# Fitting a nanobody to a viral thioredoxin-like protein

A tryptophan sits in a loop just ahead of the paired cysteines of this target, a thioredoxin-like protein from Caudoviricetes. The binder was a nanobody, numbered here sequentially along its chain rather than by an antibody scheme. Every structure was modeled, and every verdict on binding is a prediction drawn from the modeled interface, not a measurement.

Target sequence: MTKVTLFGADWCQACKLIKPLLERIADVTYINVDEDVESAAKHGVRALPTYINMDNGNRGTGSVKNLEELKKILGI

Starting nanobody: EVQLVESGGGLVQAGGSLRLSCAASGSTVGINYVGWYRQAPGKQRVVVASISNEDDIKYSNSVKGRFTISRDNAKNTVYLQMNSLKPEDTAVYYCWLELGGLAAYWGQGTQVTVSS

Structure prediction before any mutation:
């Protein structure tokens, strides 16, 4: 199953909405940027949500309209 | 697509005041929340103040009564008035915004240092 890293935060409403969508199509590792600042900086994250397909390196930011758009962004 | 620039930080004596500004540019239509968070060295980021599109304002207990968040929608600018500053307020302060469930962004930060 595709491995995706999702950067989010408790104050980020869009992160809460996209997480279950990502979980339908990938094995999601969630990183809270408030708890793991170093990982966010290492991956150049300054926007939330940020989701990265760890298998191919594709990434996106922000919400999506539907699961099809999310698959396109991630190359799934 | 959204760029945030914080300013107004600096070195100040305990008991002093600073006013932070955050200028937003780009596609800022549909802002749901704006706010400020801070991060001290080796600490987690802490949200200190936020304001919703319905003007609901929240403060952390550590700054309530001392800090005031405000915004000027005509200028796309968010402010943080910081009064009665303490050394414990020393941190990098970031503004952030959330666009209607679409995305959240933050800027480069502005350093606030409070000396005793």
């Amino acid at each position: 199953m595709t491995k995706v890293t999702l950067f989010g935060a408790d104050w980020c409403q869009a992160c809460k909405l996209i997480k279950p969508l990502l979980e339908r199509i990938a094995d999601v590792t969630y990183i809270n940027v408030d708890e793991d600042v170093e990982s966010a900086a290492k991956h150049g994250v300054r926007a939330l949500p940020t989701y990265i397909n760890m298998d191919n390196g594709n990434r996106g930011t922000g919400s999506v309209k539907n699961l099809e758009e999310l698959k396109k962004i991630l190359g799934i | 697509e959204v760029q945030l620039v914080e300013s107004g930080g600096g070195l100040v004596q305990a008991g002093g005041s600073l006013r932070l500004s955050c200028a937003a540019s780009g596609s800022t239509v549909g802002i749901n929340y704006v706010g400020w968070y801070r991060q001290a060295p080796g600490k987690q980021r802490v949200v200190v103040a936020s304001i919703s599109n319905e003007d609901d304002i929240k403060y952390s207990n550590s700054v309530k009564g001392r800090f005031t968040i405000s915004r000027d929608n005509a200028k796309n600018t968010v402010y943080l008035q910081m009064n009665s500053l303490k050394p414990e307020d020393t941190a990098v302060y970031y503004c952030w915004l959330e666009l209607g469930g679409l995305a959240a962004y933050w800027g480069q930060g502005t350093q606030v240092t409070v000396s005793s």

Substitutions always refer to the nanobody. Each trial was compared with the parent sequence, the best design up to that point.

## Trial 1

The starting nanobody had no reliable pose, and thus no contacts to assign. It received T28I in CDR1, D56R in CDR2 and L102Y/A104F in CDR3. The variant was a better predicted binder and became the parent sequence.

Y102 and F104 formed backbone-to-backbone hydrogen bonds with target S63 and L48, respectively, and the F104 ring lay against target W11 and C12. I28 and R56 made no lasting contact. The aromatic pair plausibly anchored the loop, though no substitution was tested alone here.

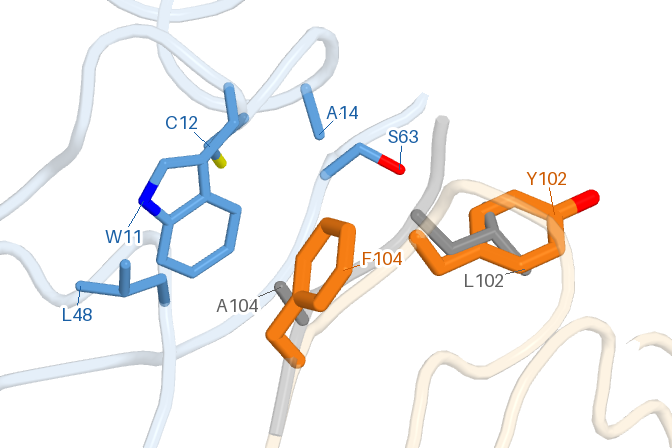
L102Y and A104F with target W11, C12, L48 and S63, showing old side chains in gray, new ones in orange and target residues in blue. The close-ups each come from a single predicted structure, whose polar contacts are dashed; the description keeps to bonds found in a majority of the models.

## Trial 2

G101V/A103L enlarged two small CDR3 residues. G101 had grazed target A14, and A103 had brushed target L48, P49 and G62. The pair was predicted to be strongly deleterious, and no credible pose remained. Light contact need not mean spare room: either branched side chain may have crowded the interface.

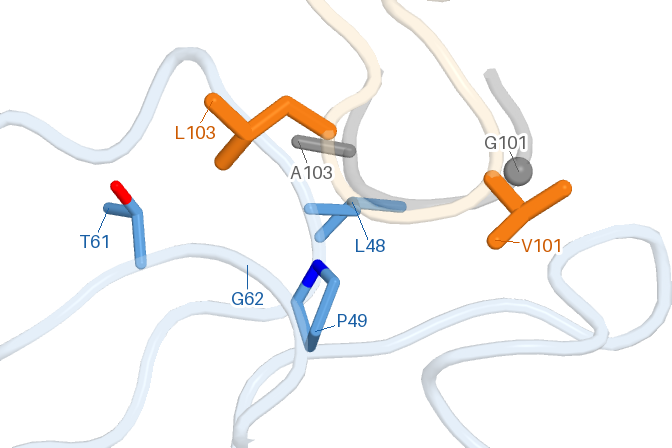
G101V and A103L beside target L48, P49, T61 and G62.

## Trial 3

Y102F/A103Y/F104S/Y105S rewrote four consecutive residues, which had touched the target at S63, L48/P49/G62, W11/C12/L48 and A47, respectively. The variant came out far behind in the prediction and could not be placed reliably. Two rings had given way to serine while another was added at 103, leaving several possible causes.

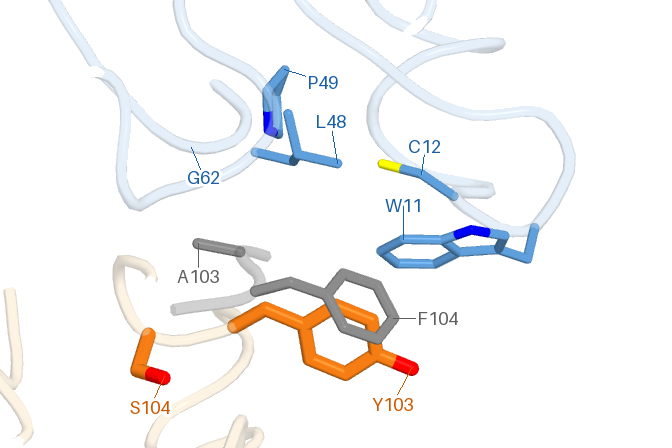
A103Y and F104S, laid onto the parent's pose, with target W11, C12, L48, P49 and G62.

## Trial 4

Y102V/A103G shrank the residue bonded to target S63 and removed the methyl group near target L48, P49 and G62. The result was a poorer predicted binder with no dependable pose. Valine offers less surface than tyrosine, and glycine loosens a backbone, so either could have unsettled the loop.

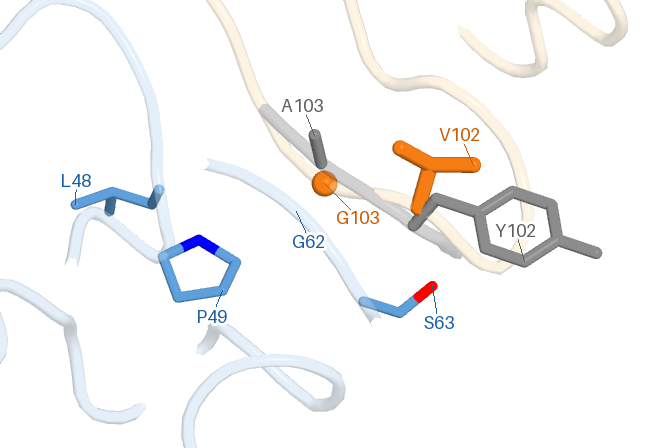
Y102V and A103G near target L48, P49, G62 and S63.

## Trial 5

V29F changed a CDR1 residue that had no persistent target contact. It was predicted to be beneficial and joined the parent sequence. F29 also stayed off the target, but Y102 now packed against target S63. An indirect effect on CDR3 is possible, though the contacts do not show how.

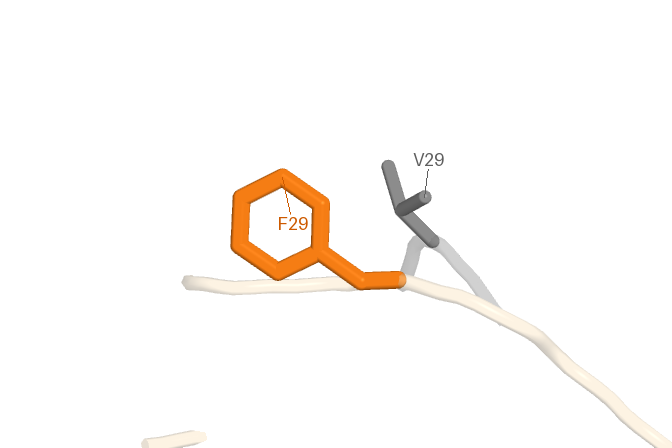
V29F, with no target residue close enough to be drawn.

## Trial 6

A103Y/F104Y altered the alanine skimming target L48 and G62 and the phenylalanine that rested on target W11 and bonded to L48. By the model, this variant was much less likely to bind, and its placement became uncertain. A whole ring at 103 seems a greater disturbance than a hydroxyl at 104, but the two were not separated.

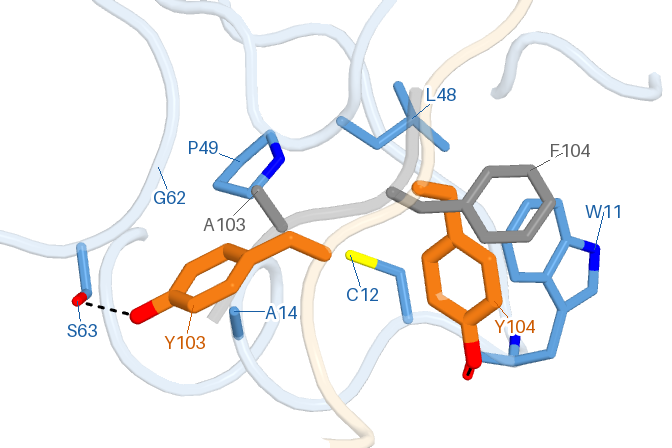
A103Y and F104Y with target W11, C12, L48, P49 and G62.

## Trial 7

Y102H/Y105F exchanged the tyrosines lying against target S63 and A47 for other rings. The variant came out behind in the prediction. F105 still packed on A47. H102 kept the backbone bond and added another hydrogen bond to S63, but lost the packing there. The extra polar contact may not have repaid that loss, or the hydroxyl at 105 may have mattered.

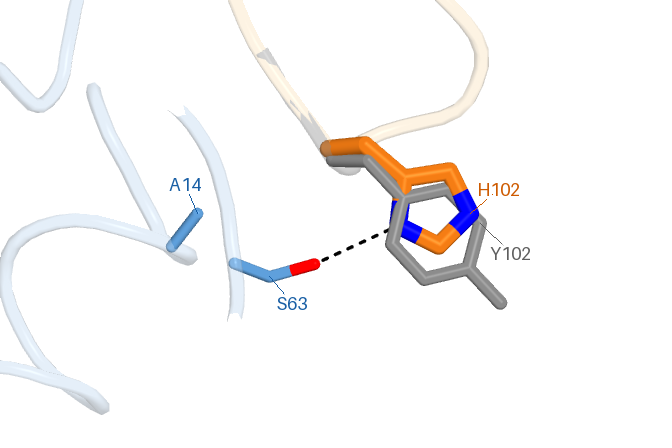
Y102H beside target A14 and S63.

## Trial 8

Y102Q/A103Y removed the ring on target S63 and introduced one where alanine had lightly met target L48 and G62. This was predicted to be very harmful, and the model found no convincing pose. All three variants containing Y103 had now lost their pose, suggesting crowding, although flexible, polar Q102 could have contributed.

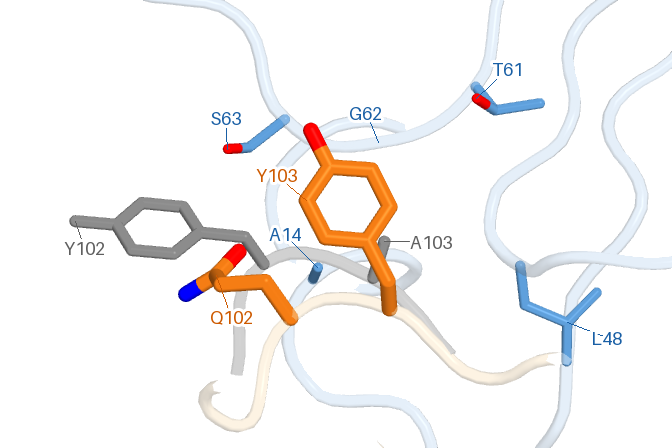
Y102Q and A103Y near target L48, T61, G62 and S63.

## Trial 9

Y102L/Y105R replaced the rings that packed against target S63 and A47. The variant was a far poorer predicted binder and lacked a reliable pose. Leucine has no flat face, and arginine brought positive charge near target R46. Either might have been costly.

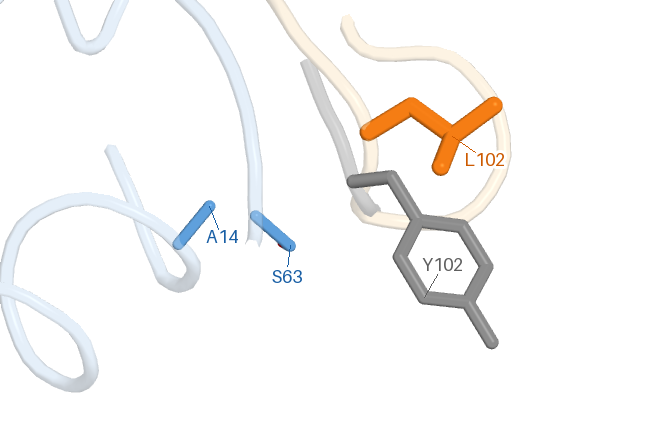
Y102L with target A14 and S63.

## Trial 10

F104A alone removed the ring on target W11, at the residue whose backbone bonded to target L48. It was predicted to be deleterious. A104 kept the bond and still touched W11, so the ring was not essential to the pose. Its advantage probably lay in covering more of the broad tryptophan surface than a methyl group could.

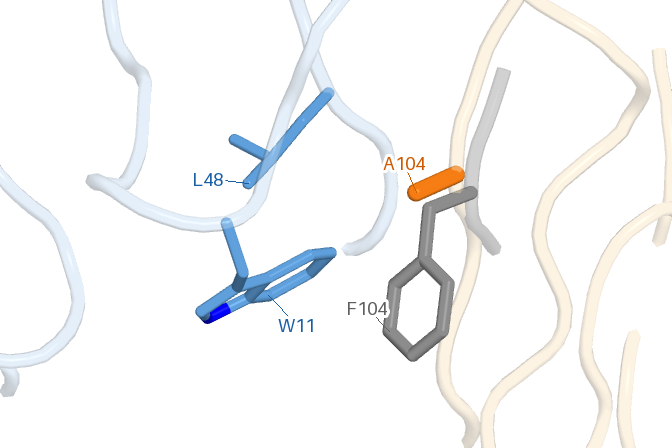
F104A beside target W11 and L48.

## Trial 11

A103Q lengthened the side chain that had only just reached target L48 and G62. The prediction put it far behind the parent sequence, with no trustworthy pose. This single substitution gave the clearest evidence about position 103. Lying between two residues bonded to the target backbone, it probably had little room for a long, polar group.

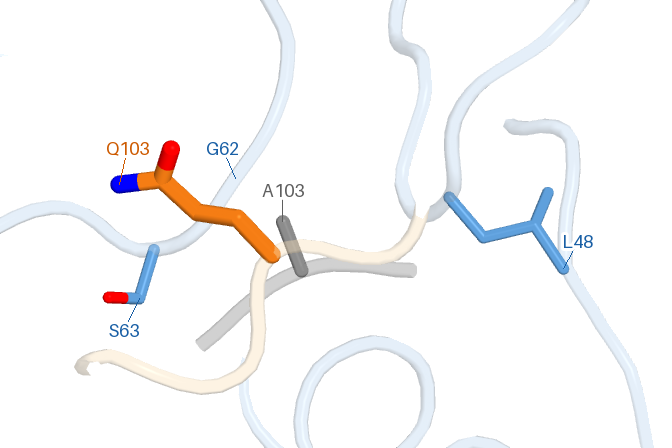
A103Q with target L48, G62 and S63.

## Trial 12

F104Y/Y105Q added a hydroxyl to the ring on target W11 and swapped the ring on target A47 for an amide. Binding became much less likely, by the model, and the pose was no longer well defined. Glutamine may have covered the nonpolar A47 poorly, though Y104 could have shared the cost.

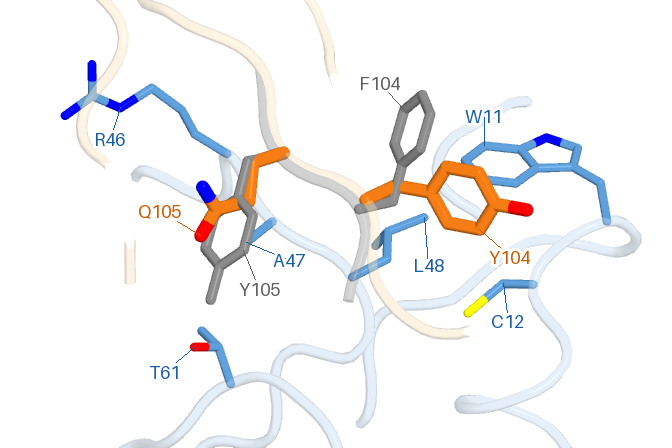
F104Y and Y105Q near target W11, C12, R46, A47 and L48.

## Trial 13

Y102L/F104A restored two starting residues, removing the rings on target S63 and W11. The combination was predicted to be severely deleterious, leaving no clear pose. F104A alone had kept its pose and cost less, which suggests that Y102 had helped hold the weakened loop in place.

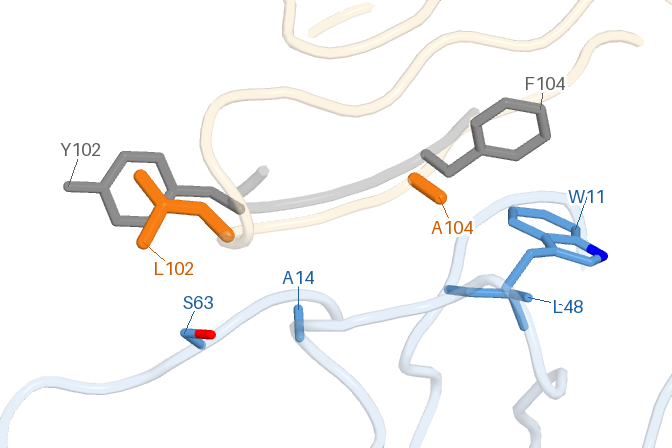
Y102L and F104A with target W11, A14, L48 and S63.

## Trial 14

F104H/Y105R put more polar side chains in place of those resting on target W11 and A47. This made a much poorer predicted binder, which the model could not dock with confidence. Polar groups are costly to bury without partners, a plausible problem at either nonpolar contact.

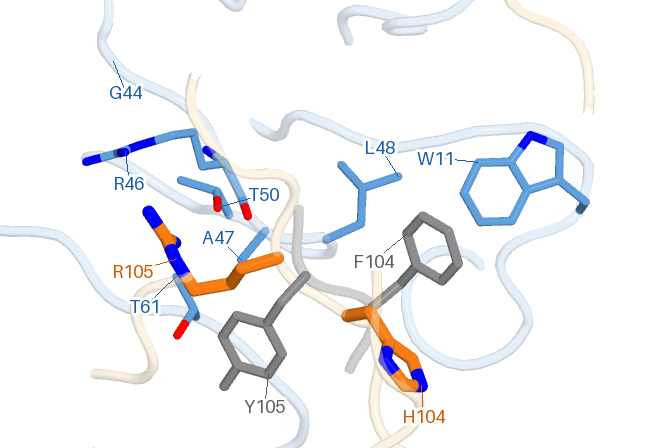
F104H and Y105R, laid onto the parent's pose, with target W11, R46, A47 and L48.

## Trial 15

G30S/Y102F changed a CDR1 glycine with no regular target contact and removed the hydroxyl from the ring on target S63. The pair was predicted to be helpful and was carried forward.

S30 stayed clear of the target. F102 kept the backbone bond and packed against both G62 and S63. Glycine leaves the target backbone exposed, which may suit a flat, nonpolar ring, but S30 could also have helped.

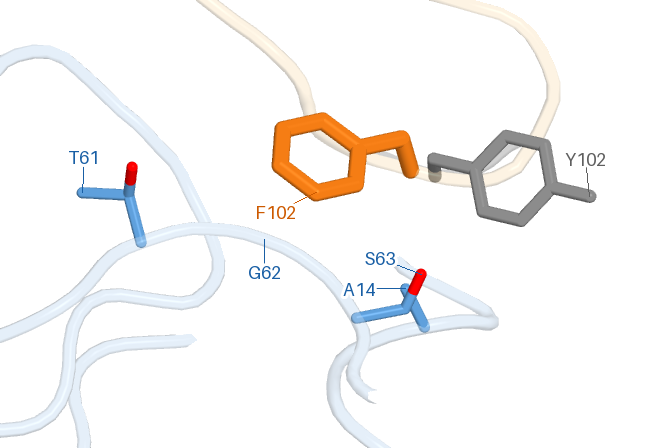
Y102F near target A14, T61, G62 and S63.

## Trial 16

F104S/Y105E replaced the rings on target W11 and A47 with a small polar residue and an acidic one. The variant fell far behind in the prediction and had no settled pose. Any attraction between glutamate and target R46 was apparently too little to offset the lost nonpolar surface.

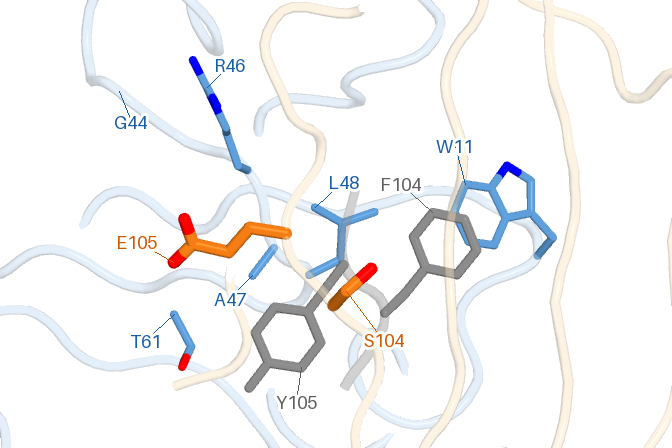
F104S and Y105E, laid onto the parent's pose, with target W11, R46, A47 and L48.

## Trial 17

F102L/F104Y altered the phenylalanines covering target G62/S63 and W11. The variant was less likely to bind, by the model. Both backbone bonds survived, and Y104 packed on W11 and C12, so tyrosine could fit there. L102 no longer packed on G62 or S63, making it the likelier, though unproven, cause.

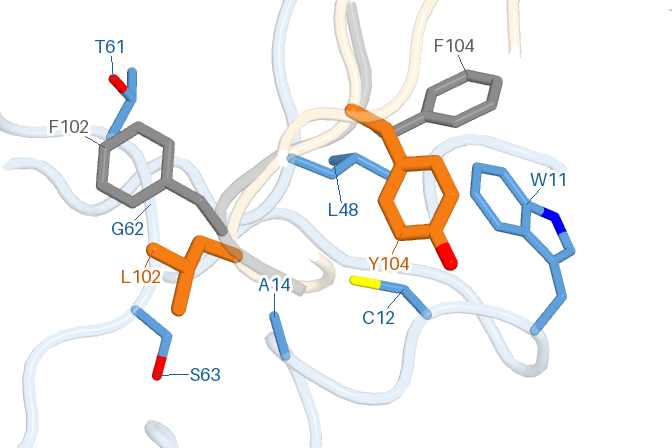
F102L and F104Y with target W11, C12, L48, G62 and S63.

## Trial 18

D55G/G100T changed one residue in CDR2 and one in CDR3, neither in sustained contact with the target. The variant came out ahead in the prediction and became the parent sequence. Neither new residue made a lasting contact, so the gain had no direct explanation at the interface.

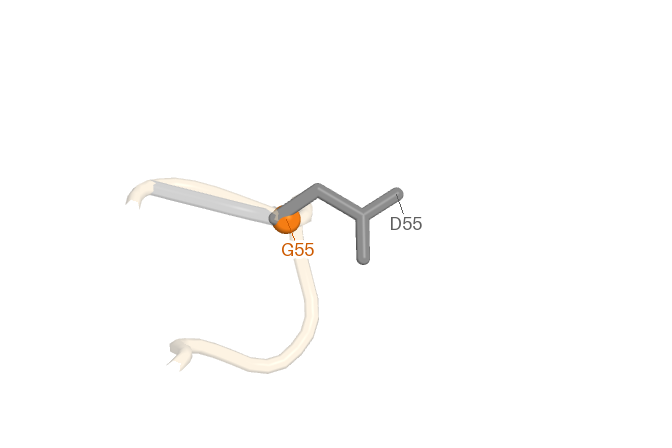
D55G, with no target residue near enough to be drawn.

## What this target wants from a binder

The best design came from trial 18 and carried T28I/V29F/G30S/D55G/D56R/G100T/L102F/A104F. It was a far better predicted binder than the start, although confidence in its interface was only moderate.

Final nanobody: EVQLVESGGGLVQAGGSLRLSCAASGSIFSINYVGWYRQAPGKQRVVVASISNEGRIKYSNSVKGRFTISRDNAKNTVYLQMNSLKPEDTAVYYCWLELTGFAFYWGQGTQVTVSS

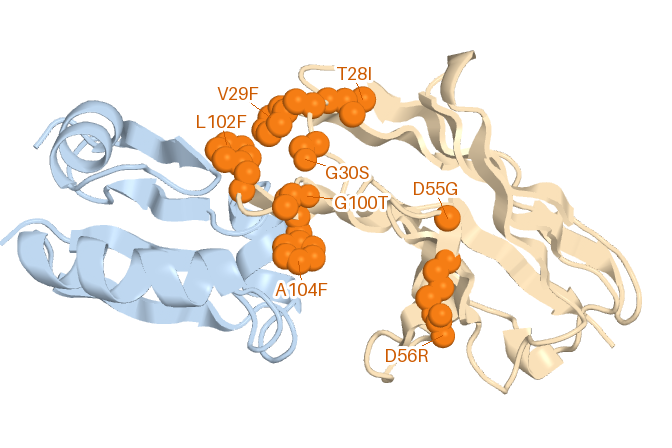
The final complex, with the target pale blue, the nanobody pale orange and side chains that differ from the start as orange spheres.

CDR3 and the framework carried the modeled interface. The backbones of nanobody G101 and F102 hydrogen-bonded to target S63, and that of F104 to target L48. Framework W106 bonded to the backbone of target R46 and packed along target V45 to L48, while framework R45 formed a salt bridge with target D34. Neither framework residue was varied.

The predictions favor a loop that pairs with the target backbone and covers the adjoining surface with rings: phenylalanine at 102 over target G62 and S63, phenylalanine at 104 against target W11 and C12, and tyrosine at 105 on target A47. They favor keeping alanine at 103 and, more tentatively, glycine at 101. They argue against enlarging 103 or trading the rings for small, aliphatic or strongly polar side chains, although most such substitutions, including all those at 105, were tested only in combination.